# Redesigning a minibinder against an HTH rpiR-type domain

The target is an HTH rpiR-type domain-containing protein from Bacillaceae.

Target sequence: MDDLIHKLQHKVAGLTEAQRRIADYIVQNPMEVAFLTVDKLASKVGTSTATIMRFSAAVGYSGFSELQKELQSNMKHKAAPQTRLEANLKHSNKK

Starting binder: EITEEEFEKFFTILQQIIQIAAALAAAAGGGSPEYKKIVENIIDNAFDIFIKIFEEYKKSEKKKQ

Computed backbone of the complex, before any changes:
Amino acid sequence: MDDLIHKLQHKVAGLTEAQRRIADYIVQNPMEVAFLTVDKLASKVGTSTATIMRFSAAVGYSGFSELQKELQSNMKHKAAPQTRLEANLKHSNKK
Amino acid sequence: EITEEEFEKFFTILQQIIQIAAALAAAAGGGSPEYKKIVENIIDNAFDIFIKIFEEYKKSEKKKQ
């Protein structure tokens, strides 16, 4: 998550405004986006699926599915007991 | 075939499994390597199962078109 999410936050140079909105949505909602279809992501961001495909290519993936698989892997690693335990100890807001 | 509503229920279950696993690790004091491995395996398996469920859900959407 941090490597991919951090990369998205800093790789915004050369992205269109719509592509920046996609990157921001992914950064804010990585677990959700890891399990959204491309159509649903387009709806949530307010853009087209073609724009999401171009965004995936601009970030260095052959398509949205490849970006999504890496996001899934990052979420799996972030769910590891060490990371999960630290989050619980930080007393995350439940509201 | 998996509906959008069913898929969202599965996603909620995954979130709950992760929360329960984290709570179990916290309750055990978080120090045992063996216990950490058990919790990691539970999370890994839950993710692997849910990824397969998501792939089936995508196939269901593809048939719609």

Every structure and outcome here comes from computer prediction rather than measurement.

## Candidate 1

The binder swaps are glutamine 15 to leucine, isoleucine 18 to valine, and phenylalanines 50 and 54 to tryptophan. Beforehand, Gln15 grazes target Met31, Ile18 meets target Ala79, and both phenylalanines lie against target Phe35, with Phe54 also reaching target Leu36 and Gln68.

These swaps versus the starting design, in predicted binding: a large advantage to the start. The candidate cannot be placed reliably. Two bulkier rings may crowd target Phe35, though no swap is tested alone.

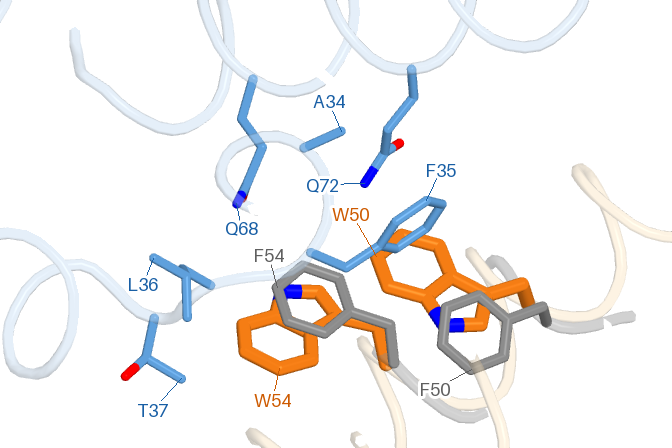
Phenylalanines 50 and 54 to tryptophan, overlaid on the earlier pose near target Phe35 and Gln68, with old side chains gray, new ones orange and target residues blue. These views use one predicted model apiece and draw its polar contacts as dashes; some don't hold up in repeat predictions, and the text doesn't count them.

## Candidate 2

The swaps are glutamate 4 to glutamine, glutamate 40 to methionine, phenylalanine 50 to isoleucine and phenylalanine 54 to methionine. Glu4 forms a salt bridge with target Lys40, Glu40 touches target Pro81, and both rings meet target Phe35.

The predicted call on these swaps: far worse. No dependable binding arrangement emerges. Losing a charge pair and two aromatic contacts together is a plausible cause.

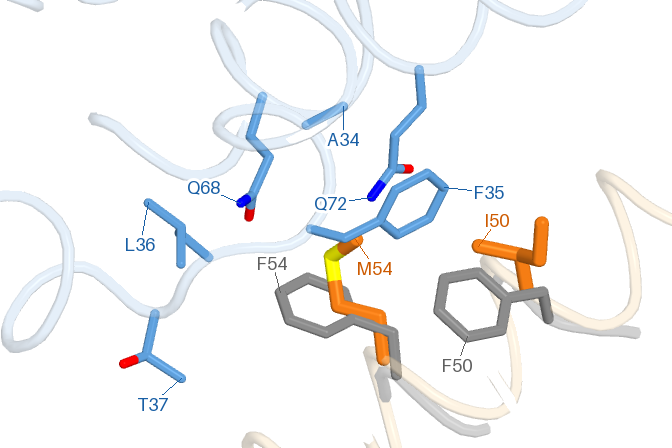
Phenylalanine 50 to isoleucine and phenylalanine 54 to methionine, overlaid on the earlier pose near target Phe35 and Leu36.

## Candidate 3

This candidate changes glutamate 4 to isoleucine, alanine 26 to valine, isoleucine 43 to methionine and aspartate 48 to alanine. Glu4 and Asp48 form salt bridges with target Lys40 and Lys76, respectively. Ile43 meets target Ala79, while Ala26 has no lasting contact.

The variant shows greatly reduced predicted binding, and its position on the target is uncertain. Removing the acidic partners of both lysines may contribute.

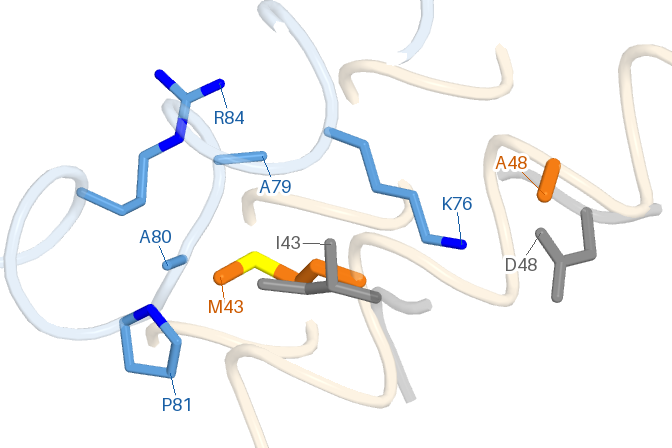
Isoleucine 43 to methionine and aspartate 48 to alanine, overlaid on the earlier pose near target Lys76 and Ala79.

## Candidate 4

The swaps are glutamine 15 to tryptophan, alanine 25 to glycine, isoleucine 51 to glycine and lysine 58 to arginine. Ile51 rests against target Phe35 and Gln72. Gln15 only brushes target Met31, as Ala25 does target Pro81, and Lys58 target Thr37 and Gln68.

This variant, assessed against the target: a large loss in predicted affinity. Its contacts cannot be assigned with confidence. Glycine removes the hydrophobic side chain at 51 and probably loosens both helices.

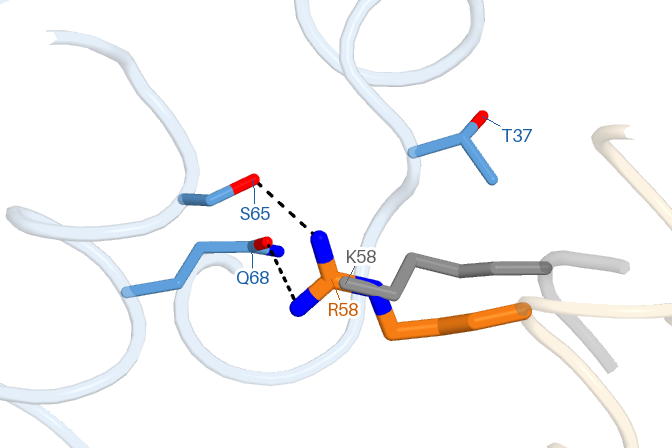
Lysine 58 to arginine beside target Thr37, Ser65 and Gln68.

## Candidate 5

The swaps are glycine 30 to lysine, lysine 36 to methionine, aspartate 44 to tryptophan and phenylalanine 54 to leucine. Gly30, in the loop, grazes target Leu85, and Lys36 has no stable contact. Asp44 meets target Lys76, while Phe54 covers target Phe35, Leu36 and Gln68.

For predicted binding, this combination is strongly detrimental. No reliable placement results. The lost ring, the bulk at 44 or a less flexible loop could each be responsible.

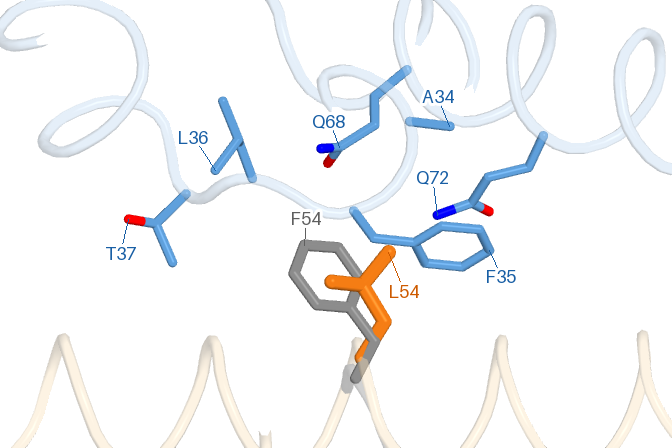
Phenylalanine 54 to leucine, overlaid on the earlier pose near target Phe35, Leu36 and Gln68.

## Candidate 6

The swaps are leucine 14 to phenylalanine in the first helix and phenylalanine 50 to methionine in the second. Leu14 touches target Met31, and Phe50 touches target Phe35.

This pair versus the running best, in predicted binding: advantage to the variant, which is carried forward. Phe14 reaches both target Met31 and Phe35, Met50 keeps the Phe35 contact, and binder Phe54 gains target Thr37. A larger ring at 14 and a flexible chain at 50 may fit together better around this hydrophobic patch.

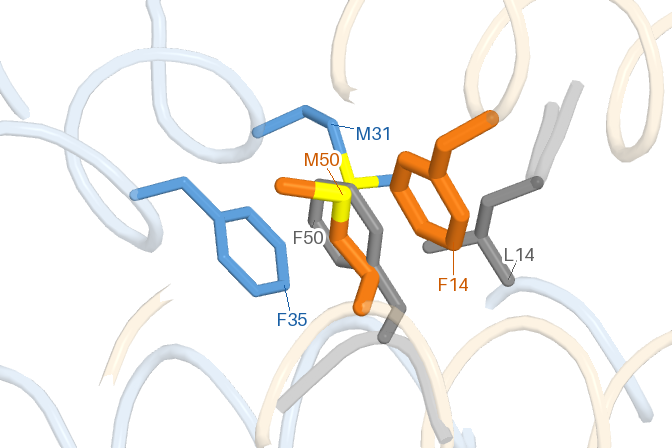
Leucine 14 to phenylalanine and phenylalanine 50 to methionine beside target Met31 and Phe35.

## Candidate 7

This candidate changes aspartate 48 to asparagine and phenylalanine 54 to histidine. Asp48 pairs with target Lys76, and Phe54 spans target Phe35, Leu36, Thr37 and Gln68.

The predicted call on this pair: worse. Asn48 only skims target Lys76, which now forms a salt bridge with binder Asp44. His54 keeps target Phe35 and Gln68 and hydrogen-bonds to the Leu36 backbone. These polar gains apparently fail to repay the lost packing and the original charge pair.

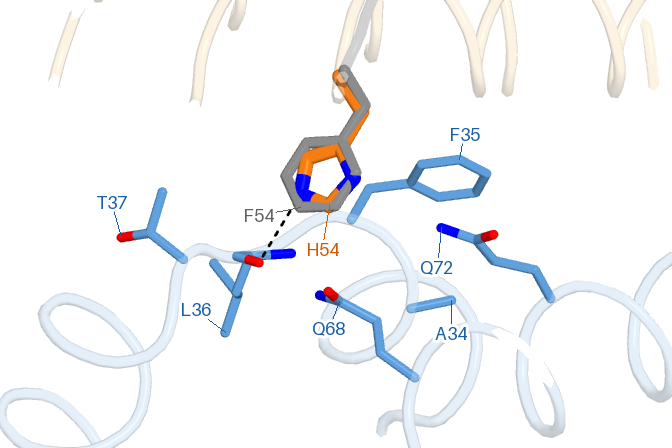
Phenylalanine 54 to histidine beside target Phe35, Leu36 and Gln68.

## Candidate 8

The swaps are glutamate 8 to glutamine, alanine 22 to glutamine, alanine 25 to leucine and aspartate 44 to leucine. Of these residues, only Asp44 has a consistent partner, target Lys76.

The variant shows improved predicted binding and becomes the running best. Leu44 lies against target Lys76, Ala80 and Thr83, while Gln22 and Leu25 brush target Ala79. Binder Lys37 gains a salt bridge to target Glu86, and binder Glu40 gains contact with target Ala80 and a hydrogen bond to the Gln82 backbone. Leucine plausibly suits the nonpolar parts of its neighbours, though the credit cannot be divided among the swaps.

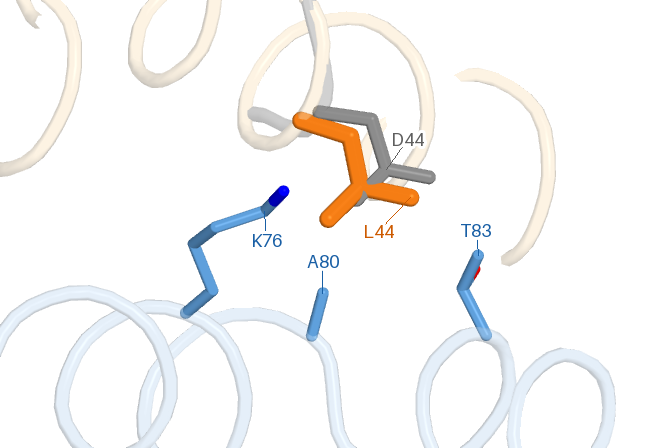
Aspartate 44 to leucine beside target Lys76, Ala80 and Thr83.

## Candidate 9

The swaps are glutamine 22 to leucine and phenylalanine 54 to alanine. Gln22 grazes target Ala79, and Phe54 covers target Phe35, Leu36, Thr37 and Gln68.

This variant, assessed against the target: a large loss in computed affinity. Leu22 settles against target Ala79, but Ala54 retains only a faint touch on target Phe35. The likeliest reason is that a methyl group cannot cover the surface the ring does.

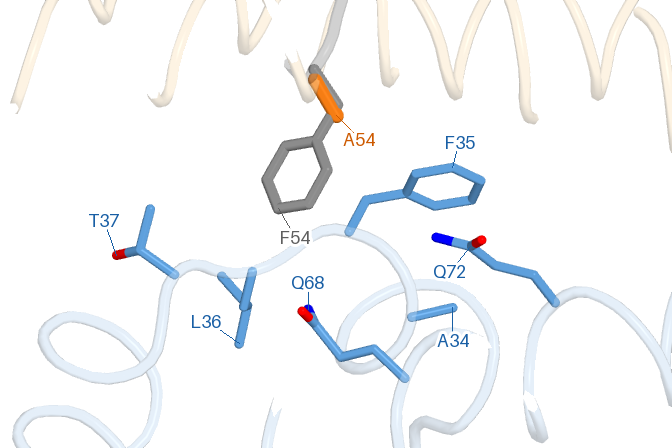
Phenylalanine 54 to alanine beside target Phe35, Thr37 and Gln68.

## Candidate 10

The swaps are glutamate 40 to leucine, phenylalanine 47 to glutamine, isoleucine 51 to arginine and lysine 58 to tyrosine. Glu40 hydrogen-bonds to target Gln82 and Thr83, and Phe47 sits among target Met31, Phe35, Met75 and Lys76. Ile51 meets target Phe35 and Gln72, while Lys58 skims target Thr37 and Gln68.

For modelled binding, this set is strongly detrimental. The binder finds no convincing position. Polar groups in the hydrophobic centre and the lost hydrogen bonds at 40 may both contribute.

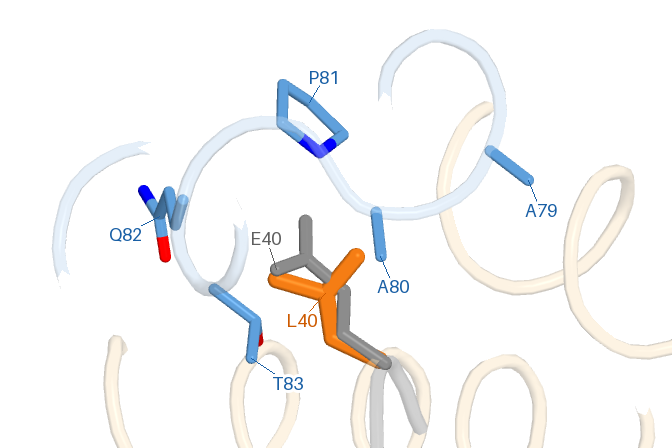
Glutamate 40 to leucine, overlaid on the earlier pose near target Ala80, Gln82 and Thr83.

## Candidate 11

This candidate changes proline 33 to alanine and tyrosine 57 to phenylalanine. Pro33 has no lasting contact, and Tyr57 rests on target Thr37.

This pair versus the running best, in predicted binding: about a tie, so neither swap is kept. Ala33 stays uninvolved, Phe57 keeps target Thr37, and binder Ile43 gains target Ala80. The tyrosine hydroxyl seems dispensable.

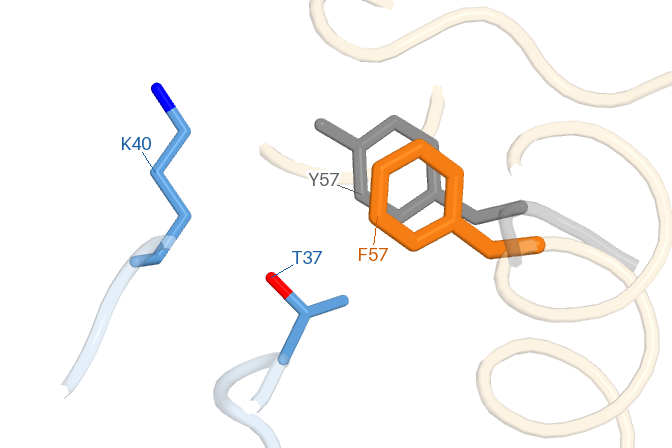
Tyrosine 57 to phenylalanine beside target Thr37 and Lys40.

## Candidate 12

The swaps are lysine 36 to leucine, leucine 44 to serine, phenylalanine 47 to leucine and phenylalanine 54 to methionine. Lys36 grazes target Gln82, and Leu44 meets target Lys76, Ala80 and Thr83. Both rings contact target Phe35 and its surroundings.

The predicted call on these swaps: far worse. Leu36 brushes target Leu85, Ser44 disengages, Leu47 loses target Met31, and Met54 loses target Thr37. The salt bridge to target Glu86 and the hydrogen bond to target Gln82 also go. Smaller side chains probably thin the interface more than a new hydrogen bond from binder Lys58 to target Gln68 can offset.

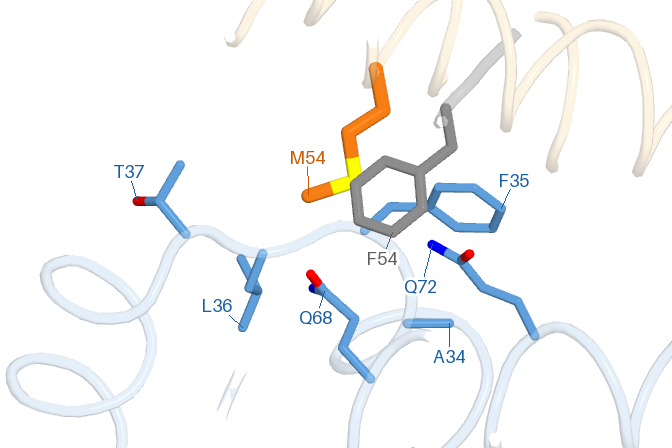
Phenylalanine 54 to methionine beside target Phe35, Leu36, Thr37 and Gln68.

## Candidate 13

The swaps are phenylalanine 7 to methionine, leucine 25 to phenylalanine, lysine 36 to isoleucine and glutamate 40 to phenylalanine. Phe7 meets target Phe35, and Glu40 hydrogen-bonds to target Gln82 and Thr83. Leu25 and Lys36 skim target Ala79 and Gln82, respectively.

The variant shows sharply reduced predicted binding. The binder shifts: Phe40 meets target Ile26 and Leu67, Ile36 meets target Ala23, Phe25 grazes target Asp24 and Val27, and Met7 disengages. Replacing a polar anchor with hydrophobic surface may encourage this different arrangement.

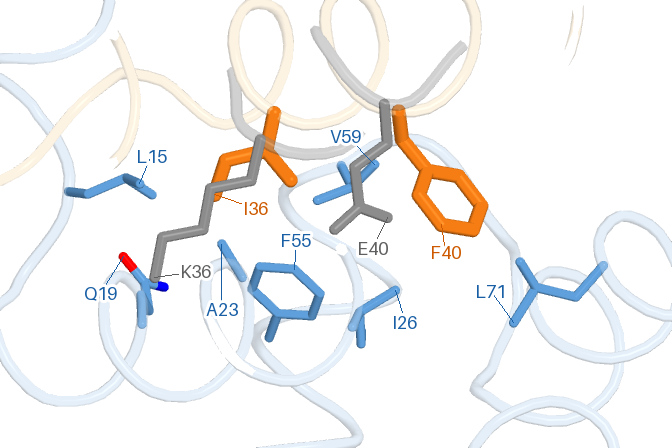
Glutamate 40 to phenylalanine and lysine 36 to isoleucine near target Ala23 and Ile26, with the old binder overlaid on the new pose.

## Candidate 14

The swaps are glutamate 1 to serine and isoleucine 2 to methionine at the chain's tip, plus leucine 24 to lysine and isoleucine 38 to alanine in the helices. None of these residues consistently touches the target.

This variant, assessed against the target: a gain in predicted affinity, making it the running best. The new residues make no lasting contact either, so the contacts do not explain the gain.

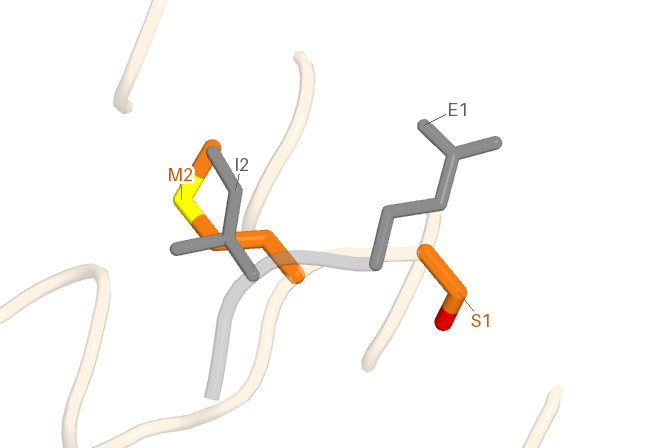
Glutamate 1 to serine and isoleucine 2 to methionine, with no target residue near enough to draw.

## Candidate 15

This candidate changes phenylalanine 14 to histidine and phenylalanine 47 to isoleucine. Both rings touch target Met31 and Phe35, and Phe47 also reaches target Met75 and Lys76.

For predicted binding, the pair is detrimental. His14 disengages, and Ile47 keeps only target Met75 and Lys76. Binder Ile18 picks up target Met31, while binder Leu44 loses target Thr83. Poorer coverage of the target's Met31 and Phe35 patch is the likely cost.

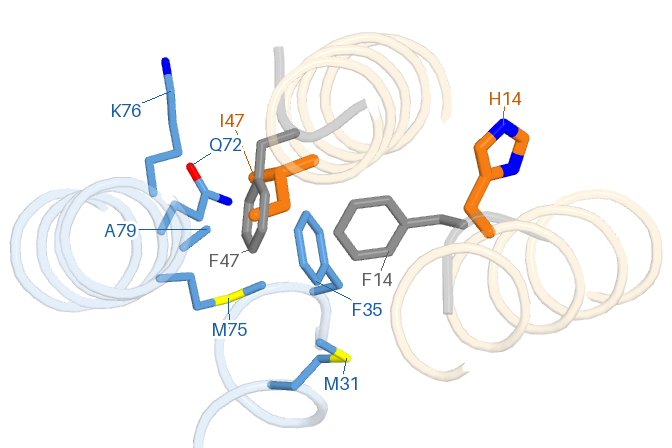
Phenylalanine 14 to histidine and phenylalanine 47 to isoleucine beside target Met31, Phe35 and Met75.

## Candidate 16

The swaps are phenylalanine 47 to tryptophan and lysine 63 to alanine. Phe47 contacts target Met31, Phe35, Met75 and Lys76, while Lys63 has no regular partner.

The predicted call on this pair: worse. Trp47 keeps those contacts and adds target Ala79 and a hydrogen bond to the Gln72 backbone, while Ala63 stays uninvolved. However, binder Phe14 loses target Met31 and Phe35, and binder Glu40 loses its bond to the target Thr83 backbone. The larger ring seems to gain contacts at other residues' expense.

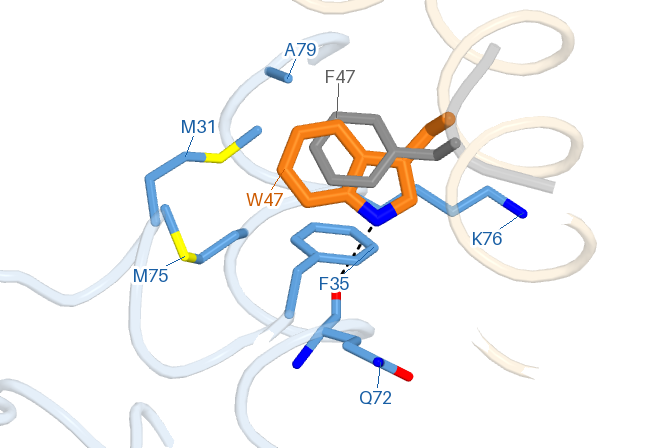
Phenylalanine 47 to tryptophan beside target Met31, Phe35, Gln72 and Ala79.

## The resulting design

Candidate 14 is the overall best, combining its own swaps with those of candidates 6 and 8. It is predicted to bind far better than the start, with a confidently modelled interface.

Final binder: SMTEEEFQKFFTIFQQIIQIAQAKLAAAGGGSPEYKKAVENIILNAFDIMIKIFEEYKKSEKKKQ

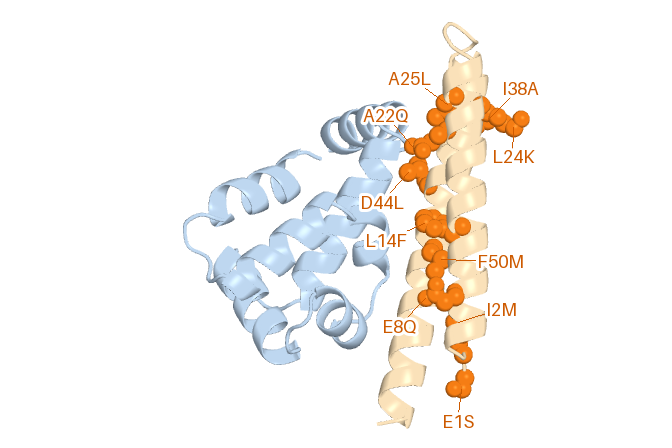
The whole final complex, with the target pale blue, the binder pale orange and side chains that differ from the start as orange spheres.

## What this target wants

The predictions favor a hydrophobic cluster around target Met31 and Phe35, built from binder Phe7, Phe11, Phe14, Phe47, Met50, Ile51 and Phe54. Phenylalanine looks best at 47 and 54: every candidate replacing either fares worse, although always alongside other swaps. Nearby, aliphatic Ile43 and Leu44 suit the target stretch from Lys76 to Thr83, and either tyrosine or phenylalanine at 57 covers target Thr37.

Around this cluster, the favored designs pair binder Glu4 with target Lys40, binder Asp48 with target Lys76, and binder Lys37 with target Glu86. Binder Glu40 supplies hydrogen bonds to target Gln82 and Thr83.

The predictions disfavor combinations that shrink the rings at 47 and 54, make the cluster polar, strip away the acidic partners or put glycine in the helices. Extra bulk is no guarantee either, since every candidate containing tryptophan loses ground.